# Side-chain changes at a nanobody interface with a DUF3592 protein

The nanobody covered a surface built mostly of β-strands on a DUF3592 domain-containing protein from Coprobacillaceae. This surface combined small polar residues, exposed hydrophobic side chains and a few charged groups, with loop residues completing the site. The structures were predicted and the changes in binding computed from them, so nothing here was measured.

Target sequence, possibly a single domain of the protein: MTETTGSIINIVNTGQVITLTVKYIVDHHVYSFKEEAVLKPARQLLLFKSKRKVPVLGTLRVGQEVTVYYDEKHPSTAYLKDNAR

Starting nanobody (VHH): EVQLVESGGGVVQPGGSLRLSCAASGFDFDLTFMSWVRQAPGKGPEWVSYIMLGGSYKRYADSVKGRFTISRDNSKNTLYLQMNSLRPEDTALYYCAKPPIVDDDSPSHLSSQGTLVTVSS

The predicted pose of the binder on its target:
């Protein structure tokens, strides 16, 4: 797997699932993939456990730069760094 | 209709500087990766640089690193190439482009005209 920088170009939130579309360049060609944003429990101040969940990647926005791992032999096979609990 | 119009080329001495501009229209420039490509006389096209959406991530061909700077102004739908320390081998017709997309039928688009840069003493 090889590391590069990609950009989030679309965010779709269905209420249950947040799907990211990410684009990146390998060998002068634009590639893309979709990946579900992994969520973690939101932390509240000390007294209350919240059921709210937030992305592990932090606040997501279109145009945000992200680290992408891709397969050198098949560059369309890729995933986001740090999108895990 | 997608349109890309370059300007800023000219004749300069070695060591000189030029700034190229590319006015874009007919597509969502803010959501499009952009690139510069050049073609020297008698040679095939050579990619020069690309830039992502926000303008902070940039890459350059080894032949131009440290001398050229790509930038964009999304409020003006304009792409730029600042060329410093120009050399005779930088002489070429320069085009801006939307880079090709591997898994999409959307065409890669090069400007029809380009802007000529001639570096000569």
């Amino acid at each position: 797997m090889t590391e590069t920088t990609g950009s989030i170009i679309n965010i779709v939130n269905t209420g249950q699932v947040i799907t990211l579309t990410v684009k990146y360049i390998v060998d002068h060609h634009v590639y893309s993939f979709k990946e579900e944003a992994v969520l973690k429990p939101a932390r509240q101040l000390l007294l209350f456990k919240s059921k709210r969940k937030v992305p592990v990647l932090g606040t997501l926005r279109v145009g945000q730069e992200v680290t992408v791992y891709y397969d050198e032999k098949h560059p369309s096979t890729a995933y986001l760094k740090d999108n895990a609990r | 209709e997608v349109q890309l119009v370059e300007s800023g080329g000219g004749v300069v001495q070695p060591g000189g500087s030029l700034r190229l501009s590319c006015a874009a229209s007919g597509f969502d420039f803010d959501l499009t990766f952009m690139s510069w490509v050049r073609q020297a006389p008698g040679k095939g096209p050579e990619w020069v640089s690309y830039i992502m959406l926000g303008g902070s991530y940039k890459r350059y061909a080894d032949s131009v690193k440290g001398r050229f700077t790509i930038s964009r102004d999304n409020s003006k739908n304009t792409l730029y190439l600042q060329m410093n320390s120009l050399r005779p081998e930088d002489t070429a017709l320069y085009y801006c482009a939307k880079p090709p997309i591997v898994d999409d039928d959307s065409p890669s688009h090069l400007s029809s005209q380009g802007t000529l840069v001639t570096v000569s003493s």

Residues were numbered sequentially along each chain, not by an antibody scheme. In the starting design, binder F33 in CDR1 lay against target S7, K23, Y24 and I25, while binder W47 and Y50 met target H28 and I25, respectively. The CDR2 loop covered target T5, G6, S7 and E65, and CDR3 ran alongside target H29, V30 and Y31. Each variant carried one change to the binder and was compared with the best design so far, from which it was made.

## CDR1, CDR2 and the target's strands

G54S, in CDR2, gave a better predicted binder and was carried forward. The glycine had made no consistent contact with the target, whereas the serine formed a hydrogen bond to target E65. A hydroxyl is a natural partner for a carboxylate, although the benefit may have come more generally from having a side chain that reached this part of the surface.

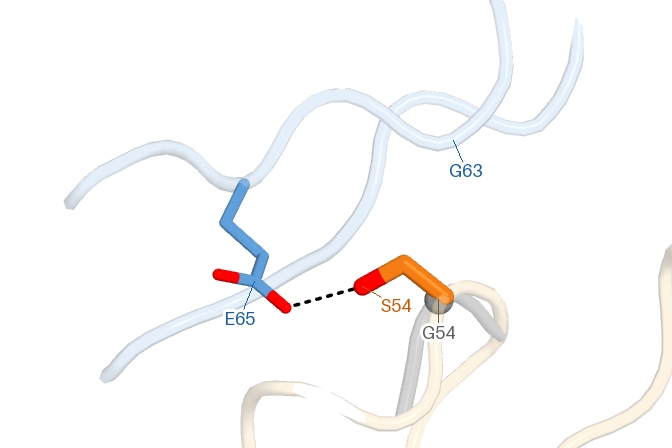
G54S near target G63 and E65, with the old side chain in gray, the new one in orange and target residues in blue. These views use one predicted model apiece and draw its polar contacts as dashes; the text follows the consensus of the predictions, so the two can differ.

With L31F in CDR1, the design became a poorer predicted binder. Leucine had only grazed target I9 and V62. Phenylalanine settled against target V62, but elsewhere binder P99 lost its contact with target I25. The larger ring may have gained its own contact at the cost of the fit across the rest of the site.

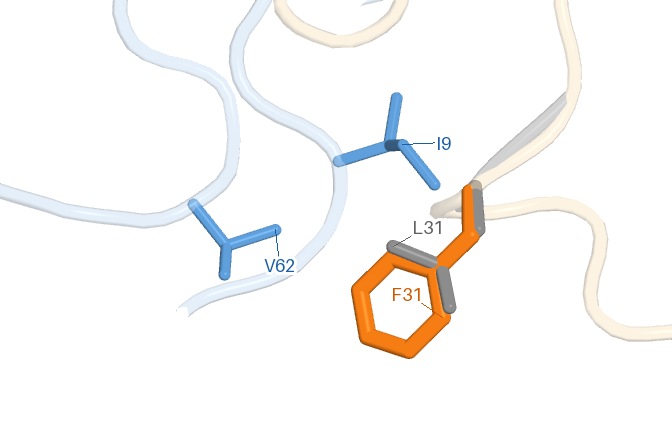
L31F beside target I9 and V62.

The Y50R variant was a far poorer predicted binder. Tyrosine, at the base of CDR2, had rested on target I25. With arginine the binder could not be placed reliably on the target, so no new contacts could be read. A flexible, charged side chain was probably a poor substitute for a ring lying against an aliphatic surface.

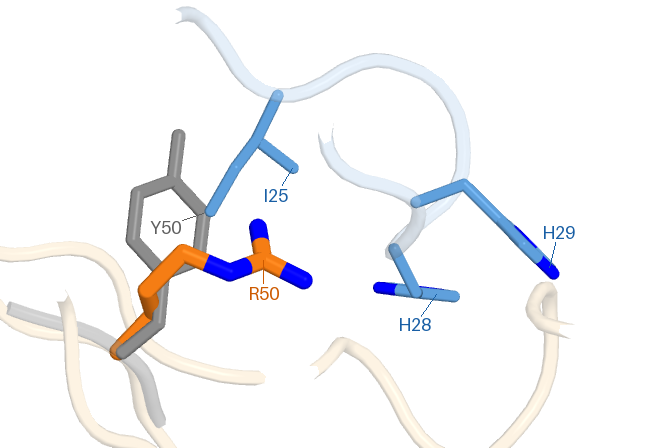
Y50R, laid onto the earlier design's pose, with target I25, H28 and H29.

Shortening a CDR2 side chain through L53V produced a better predicted binder, which became the best design so far. Leucine had touched target S7 and G63. Valine kept only the G63 contact, and binder S56 lost its hydrogen bond to target E65. These losses did not explain the gain, though a compact, β-branched residue may have fitted more easily against the target glycine.

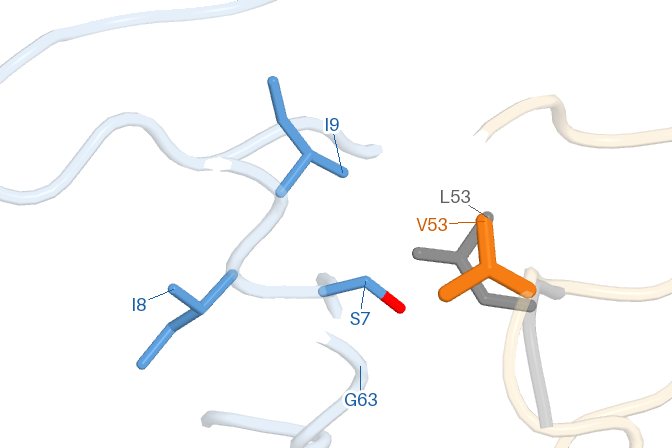
L53V with target S7, I8, I9 and G63.

At the same position, V53Q made a far poorer predicted binder. Valine had sat against target G63, but the glutamine variant had no dependable binding arrangement. Its longer side chain and polar amide were plausibly hard to accommodate so close to the target backbone. Valine was retained.

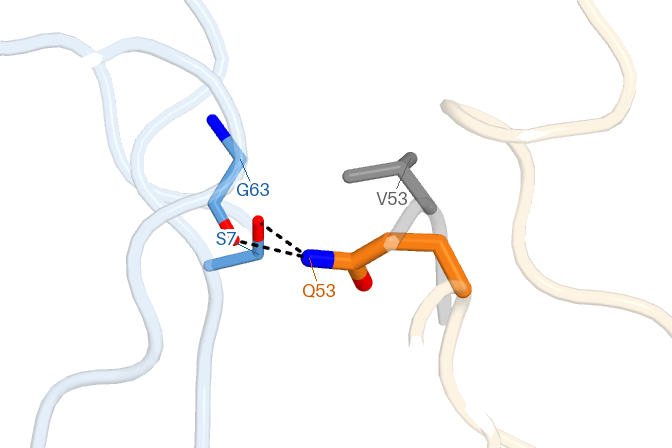
V53Q near target S7 and G63.

Y50W enlarged the aromatic ring at the base of CDR2, and the result was a much poorer predicted binder. Tryptophan lay against target I25 just as tyrosine had, so the contacts did not account for the drop. Aromatic character alone was evidently insufficient, and the size or shape of the ring may have mattered.

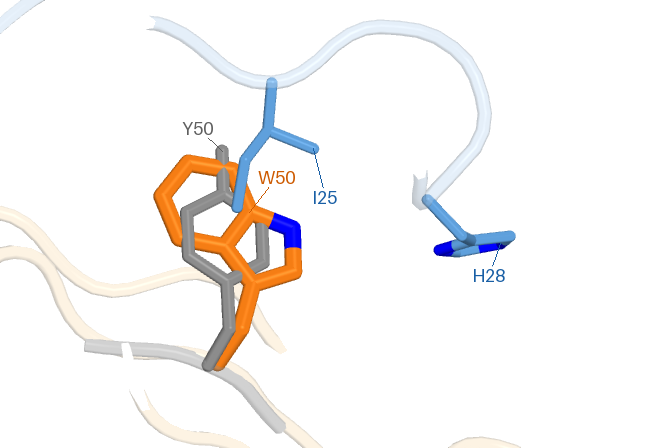
Y50W beside target I25 and H28.

## CDR3 and the surface around target E65

In CDR3, V102F yielded a poorer predicted binder. Both residues made a main-chain hydrogen bond with the backbone of target V30, and both leaned on target Y31. The unchanged contacts left the cause unclear, but the ring found no new partner and its bulk may have been awkward beside the target strand.

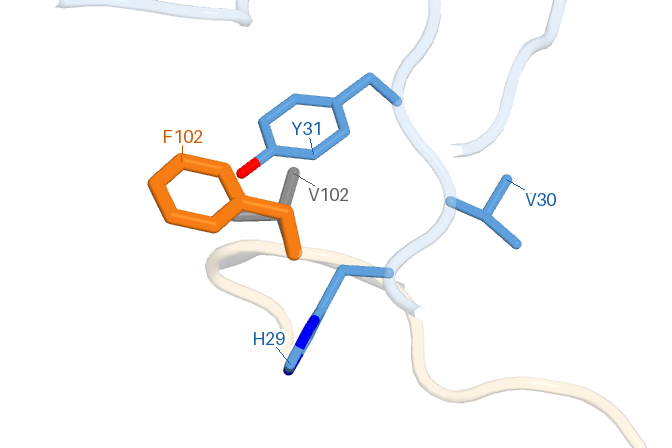
V102F alongside target H29, V30 and Y31.

S54G restored the starting residue in CDR2 and gave a poorer predicted binder. The serine's hydrogen bond to target E65 disappeared, and glycine offered no lasting contact in its place. Binder Y57 gained a backbone hydrogen bond to the same glutamate, which apparently did not compensate. Serine was thus favored over glycine with either leucine or valine at binder position 53, and it stayed.

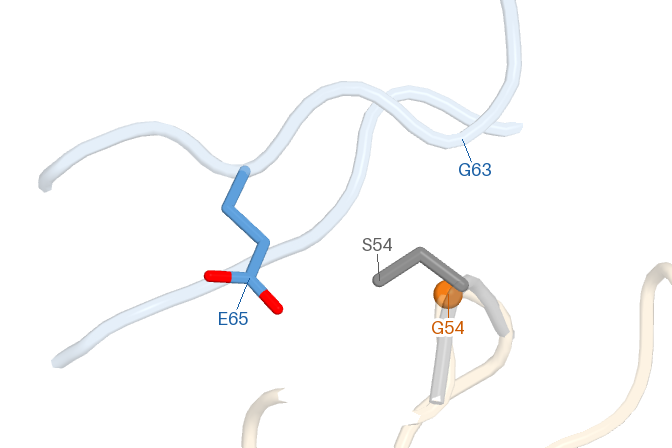
S54G with target G63 and E65.

After S56H, also in CDR2, the design was about as good a predicted binder as before. Histidine, like serine, only brushed target E65, which suggested that this side chain contributed little to the interface. Binder P99 lost its contact with target I25 at no evident cost. The change was not kept.

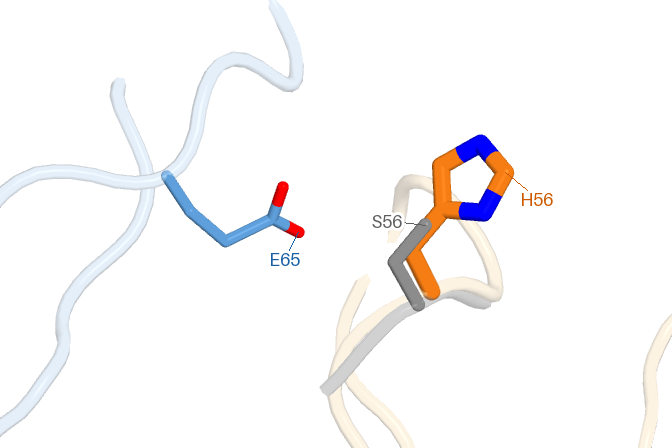
S56H next to target E65.

Y57D, at the end of CDR2, left a far poorer predicted binder. Tyrosine had lain across target T5 and E65, whereas aspartate touched only T5, to which it also formed a hydrogen bond. Binder F33 reached target V30 and binder S56 bonded to target E65, while binder P99 parted from target I25. Losing the broad ring and placing a negative charge near the glutamate probably outweighed the new contacts.

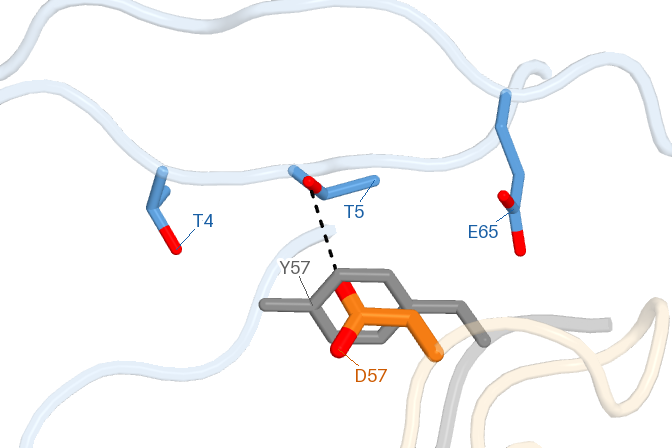
Y57D with target T4, T5 and E65.

## The patch around target I25 and V30

Removing the ring through Y50A made the design a far poorer predicted binder. Alanine scarcely reached target I25, on which tyrosine had rested. Binder F33, M52 and I101 gained contacts with target V30, I25 and K23, respectively, while binder V53, P99 and P100 lost theirs with target G63, I25 and H29. The interface seemed to shift around the vacated space. Together with the arginine and tryptophan variants, this pointed to a close fit for tyrosine.

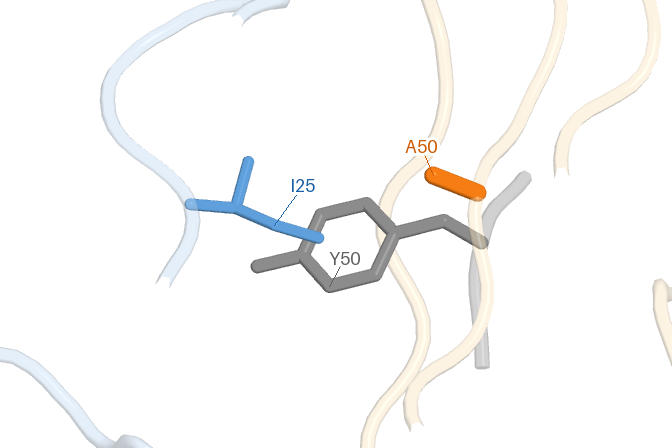
Y50A beside target I25.

The CDR1 variant F33W was a much poorer predicted binder. Phenylalanine had spanned target S7, K23, Y24 and I25, in the middle of the site, and no trustworthy placement emerged with tryptophan. A position so closely surrounded may have lacked room for the larger indole.

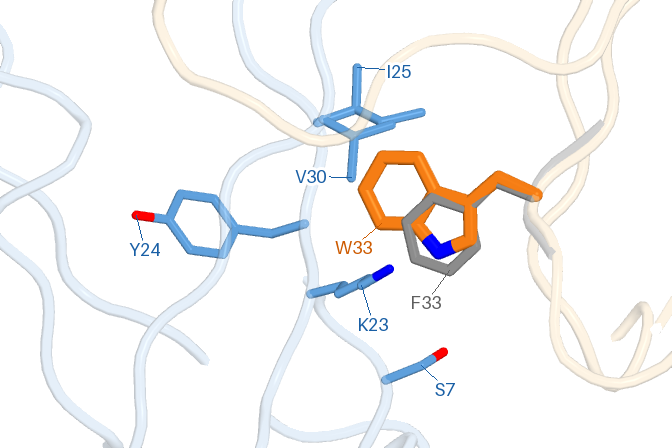
F33W, laid onto the earlier design's pose, with target S7, K23, Y24, I25 and V30.

M52L, in CDR2, gave a better predicted binder and joined G54S and L53V in the best design so far. Leucine covered target T5 and G6, as methionine had. In addition, binder F33 extended its contacts to target V30, and binder Y57 gained a backbone hydrogen bond to target E65. A hydrophobic side chain less flexible than methionine may have helped its neighbors settle against the strands.

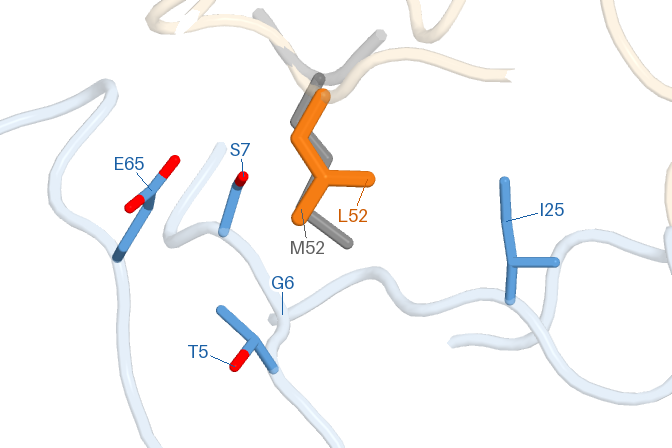
M52L among target T5, G6, S7, I25 and E65.

With P99S in CDR3, the nanobody was a far poorer predicted binder. Proline had pressed against target I25 and V30, whereas serine only skimmed V30. Binder P100 and V102 lost their main-chain hydrogen bonds with target V30, and the contact with target H29 passed from binder P100 to I101. The proline ring probably both supplied a nonpolar surface and held CDR3 in a shape that could pair with the target backbone.

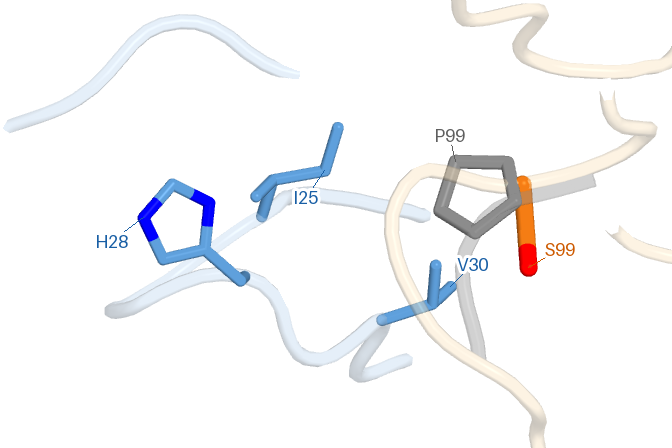
P99S near target I25, H28 and V30.

## The CDR2 loop and the strand at target Y31

S54I produced neither a clearly better nor a clearly poorer predicted binder, and serine was retained. Isoleucine traded the hydrogen bond to target E65 for packing against target G63 and E65, while binder S56 picked up a hydrogen bond to that glutamate. Either kind of contact appeared to serve at binder position 54, possibly with help from the nearby serine.

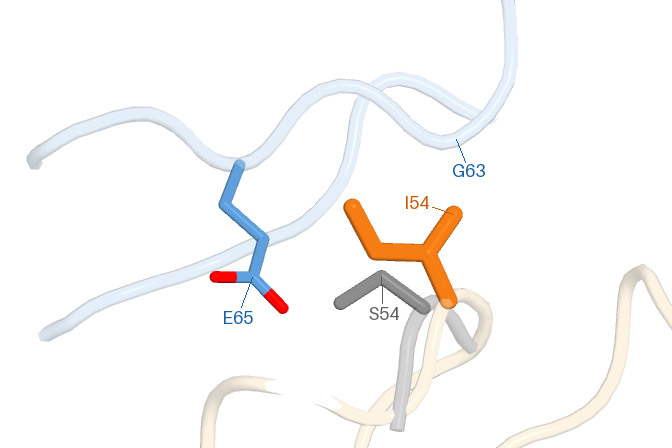
S54I beside target G63 and E65.

Trimming a CDR3 side chain with V102A gave a comparable predicted binder and was not carried forward. Alanine preserved both the main-chain hydrogen bond with target V30 and the contact with target Y31. Given the poorer result with phenylalanine, this position seemed to act largely through its backbone, with a small side chain being enough.

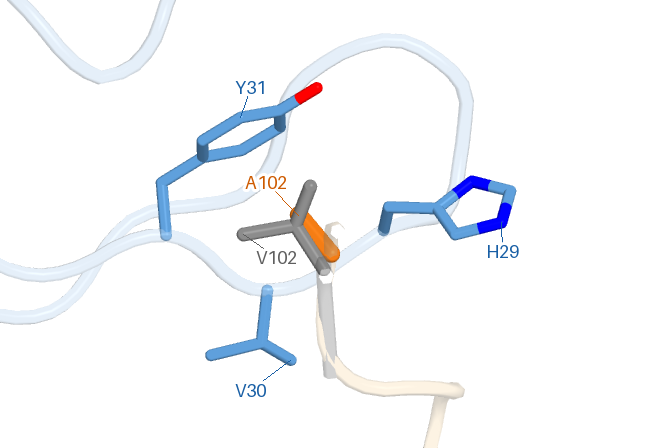
V102A alongside target H29, V30 and Y31.

The CDR2 change V53H resulted in a much poorer predicted binder. Where valine had fitted against target G63, histidine left the binder's placement too uncertain to assign contacts. Valine had now outperformed leucine, glutamine and histidine, consistent with a tight spot that disfavored larger side chains, especially polar ones.

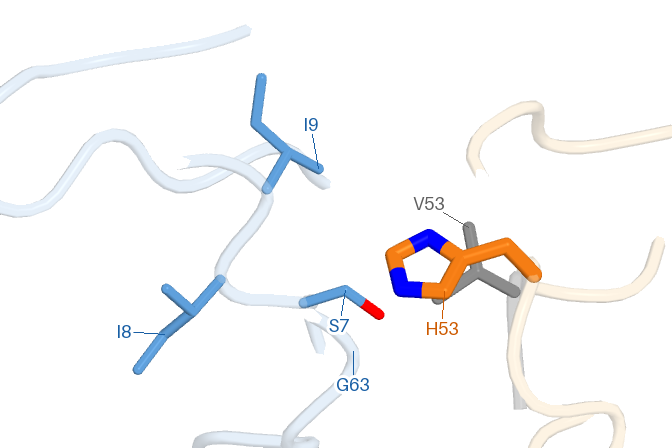
V53H with target S7, I8, I9 and G63.

As a predicted binder, the L52F variant was roughly equal to the best design so far, so leucine stayed. Phenylalanine kept the contacts with target T5 and G6 and also reached target I25, which binder P99 no longer touched. Binder Y57 exchanged its backbone hydrogen bond to target E65 for packing against it. There was apparently room for a rigid ring here, and the gains and losses may have offset each other.

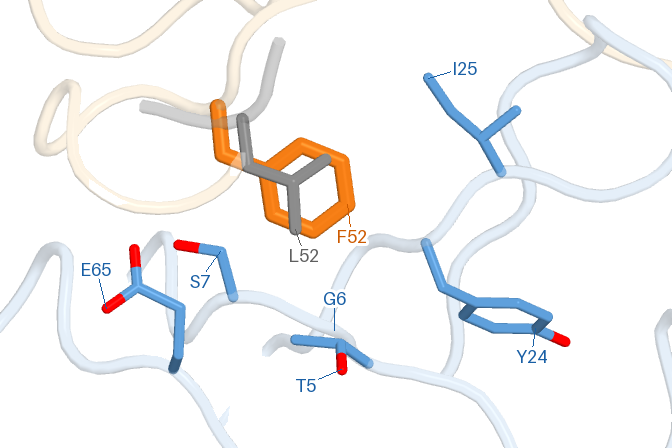
L52F among target T5, G6, S7, Y24, I25 and E65.

S56N left the design a similar predicted binder and was not kept. Asparagine, like serine, made only glancing contact with target E65. As with histidine, a different polar group seemed to matter little at this margin of the interface.

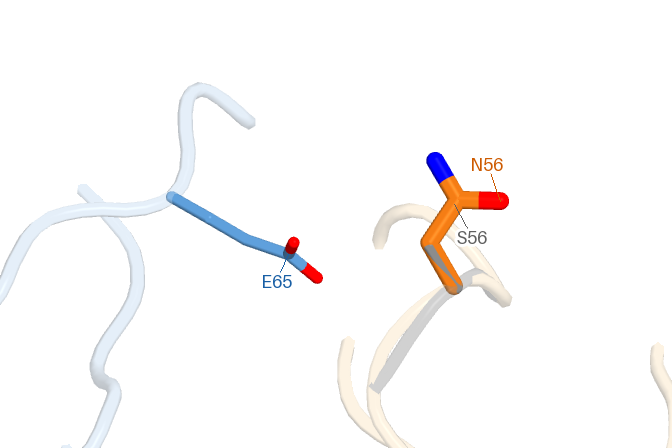
S56N next to target E65.

## The whole interface

The best design overall carried M52L, L53V and G54S, all in CDR2. It was a far better predicted binder than the starting design, and its interface was modelled with confidence.

Final nanobody: EVQLVESGGGVVQPGGSLRLSCAASGFDFDLTFMSWVRQAPGKGPEWVSYILVSGSYKRYADSVKGRFTISRDNSKNTLYLQMNSLRPEDTALYYCAKPPIVDDDSPSHLSSQGTLVTVSS

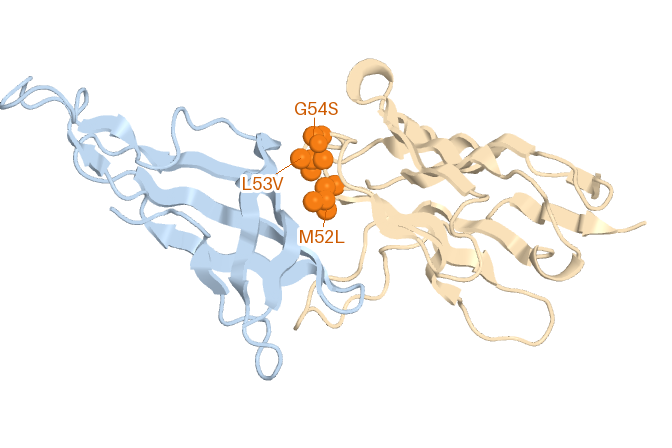
The whole final complex, with the target in pale blue, the binder in pale orange and the side chains that differ from the start as orange spheres.

The predictions favored a binder with closely fitted aromatic residues at its center: F33 across target S7, K23, Y24, I25 and V30, and Y50 on target I25. Binder Y57 was favored over target T5, with its backbone hydrogen bond to target E65. In CDR3, P99 covered target I25 and V30 and appeared to support the main-chain pairing of binder P100 and V102 with target V30. Binder W47 and P100 met target H28 and H29, respectively, but were never varied.

In CDR2, the predictions preferred leucine or phenylalanine at position 52, a compact valine at 53, and a side chain at 54 able to reach target E65, whether serine or isoleucine. Binder position 56 accepted each polar residue tried, and 102 accepted valine or alanine. The changes to avoid most were tryptophan at binder position 33, arginine, tryptophan or alanine at 50, larger polar residues at 53, aspartate at 57 and serine at 99. Phenylalanine at 31 or 102 and glycine at 54 were also predicted to weaken binding, though less severely.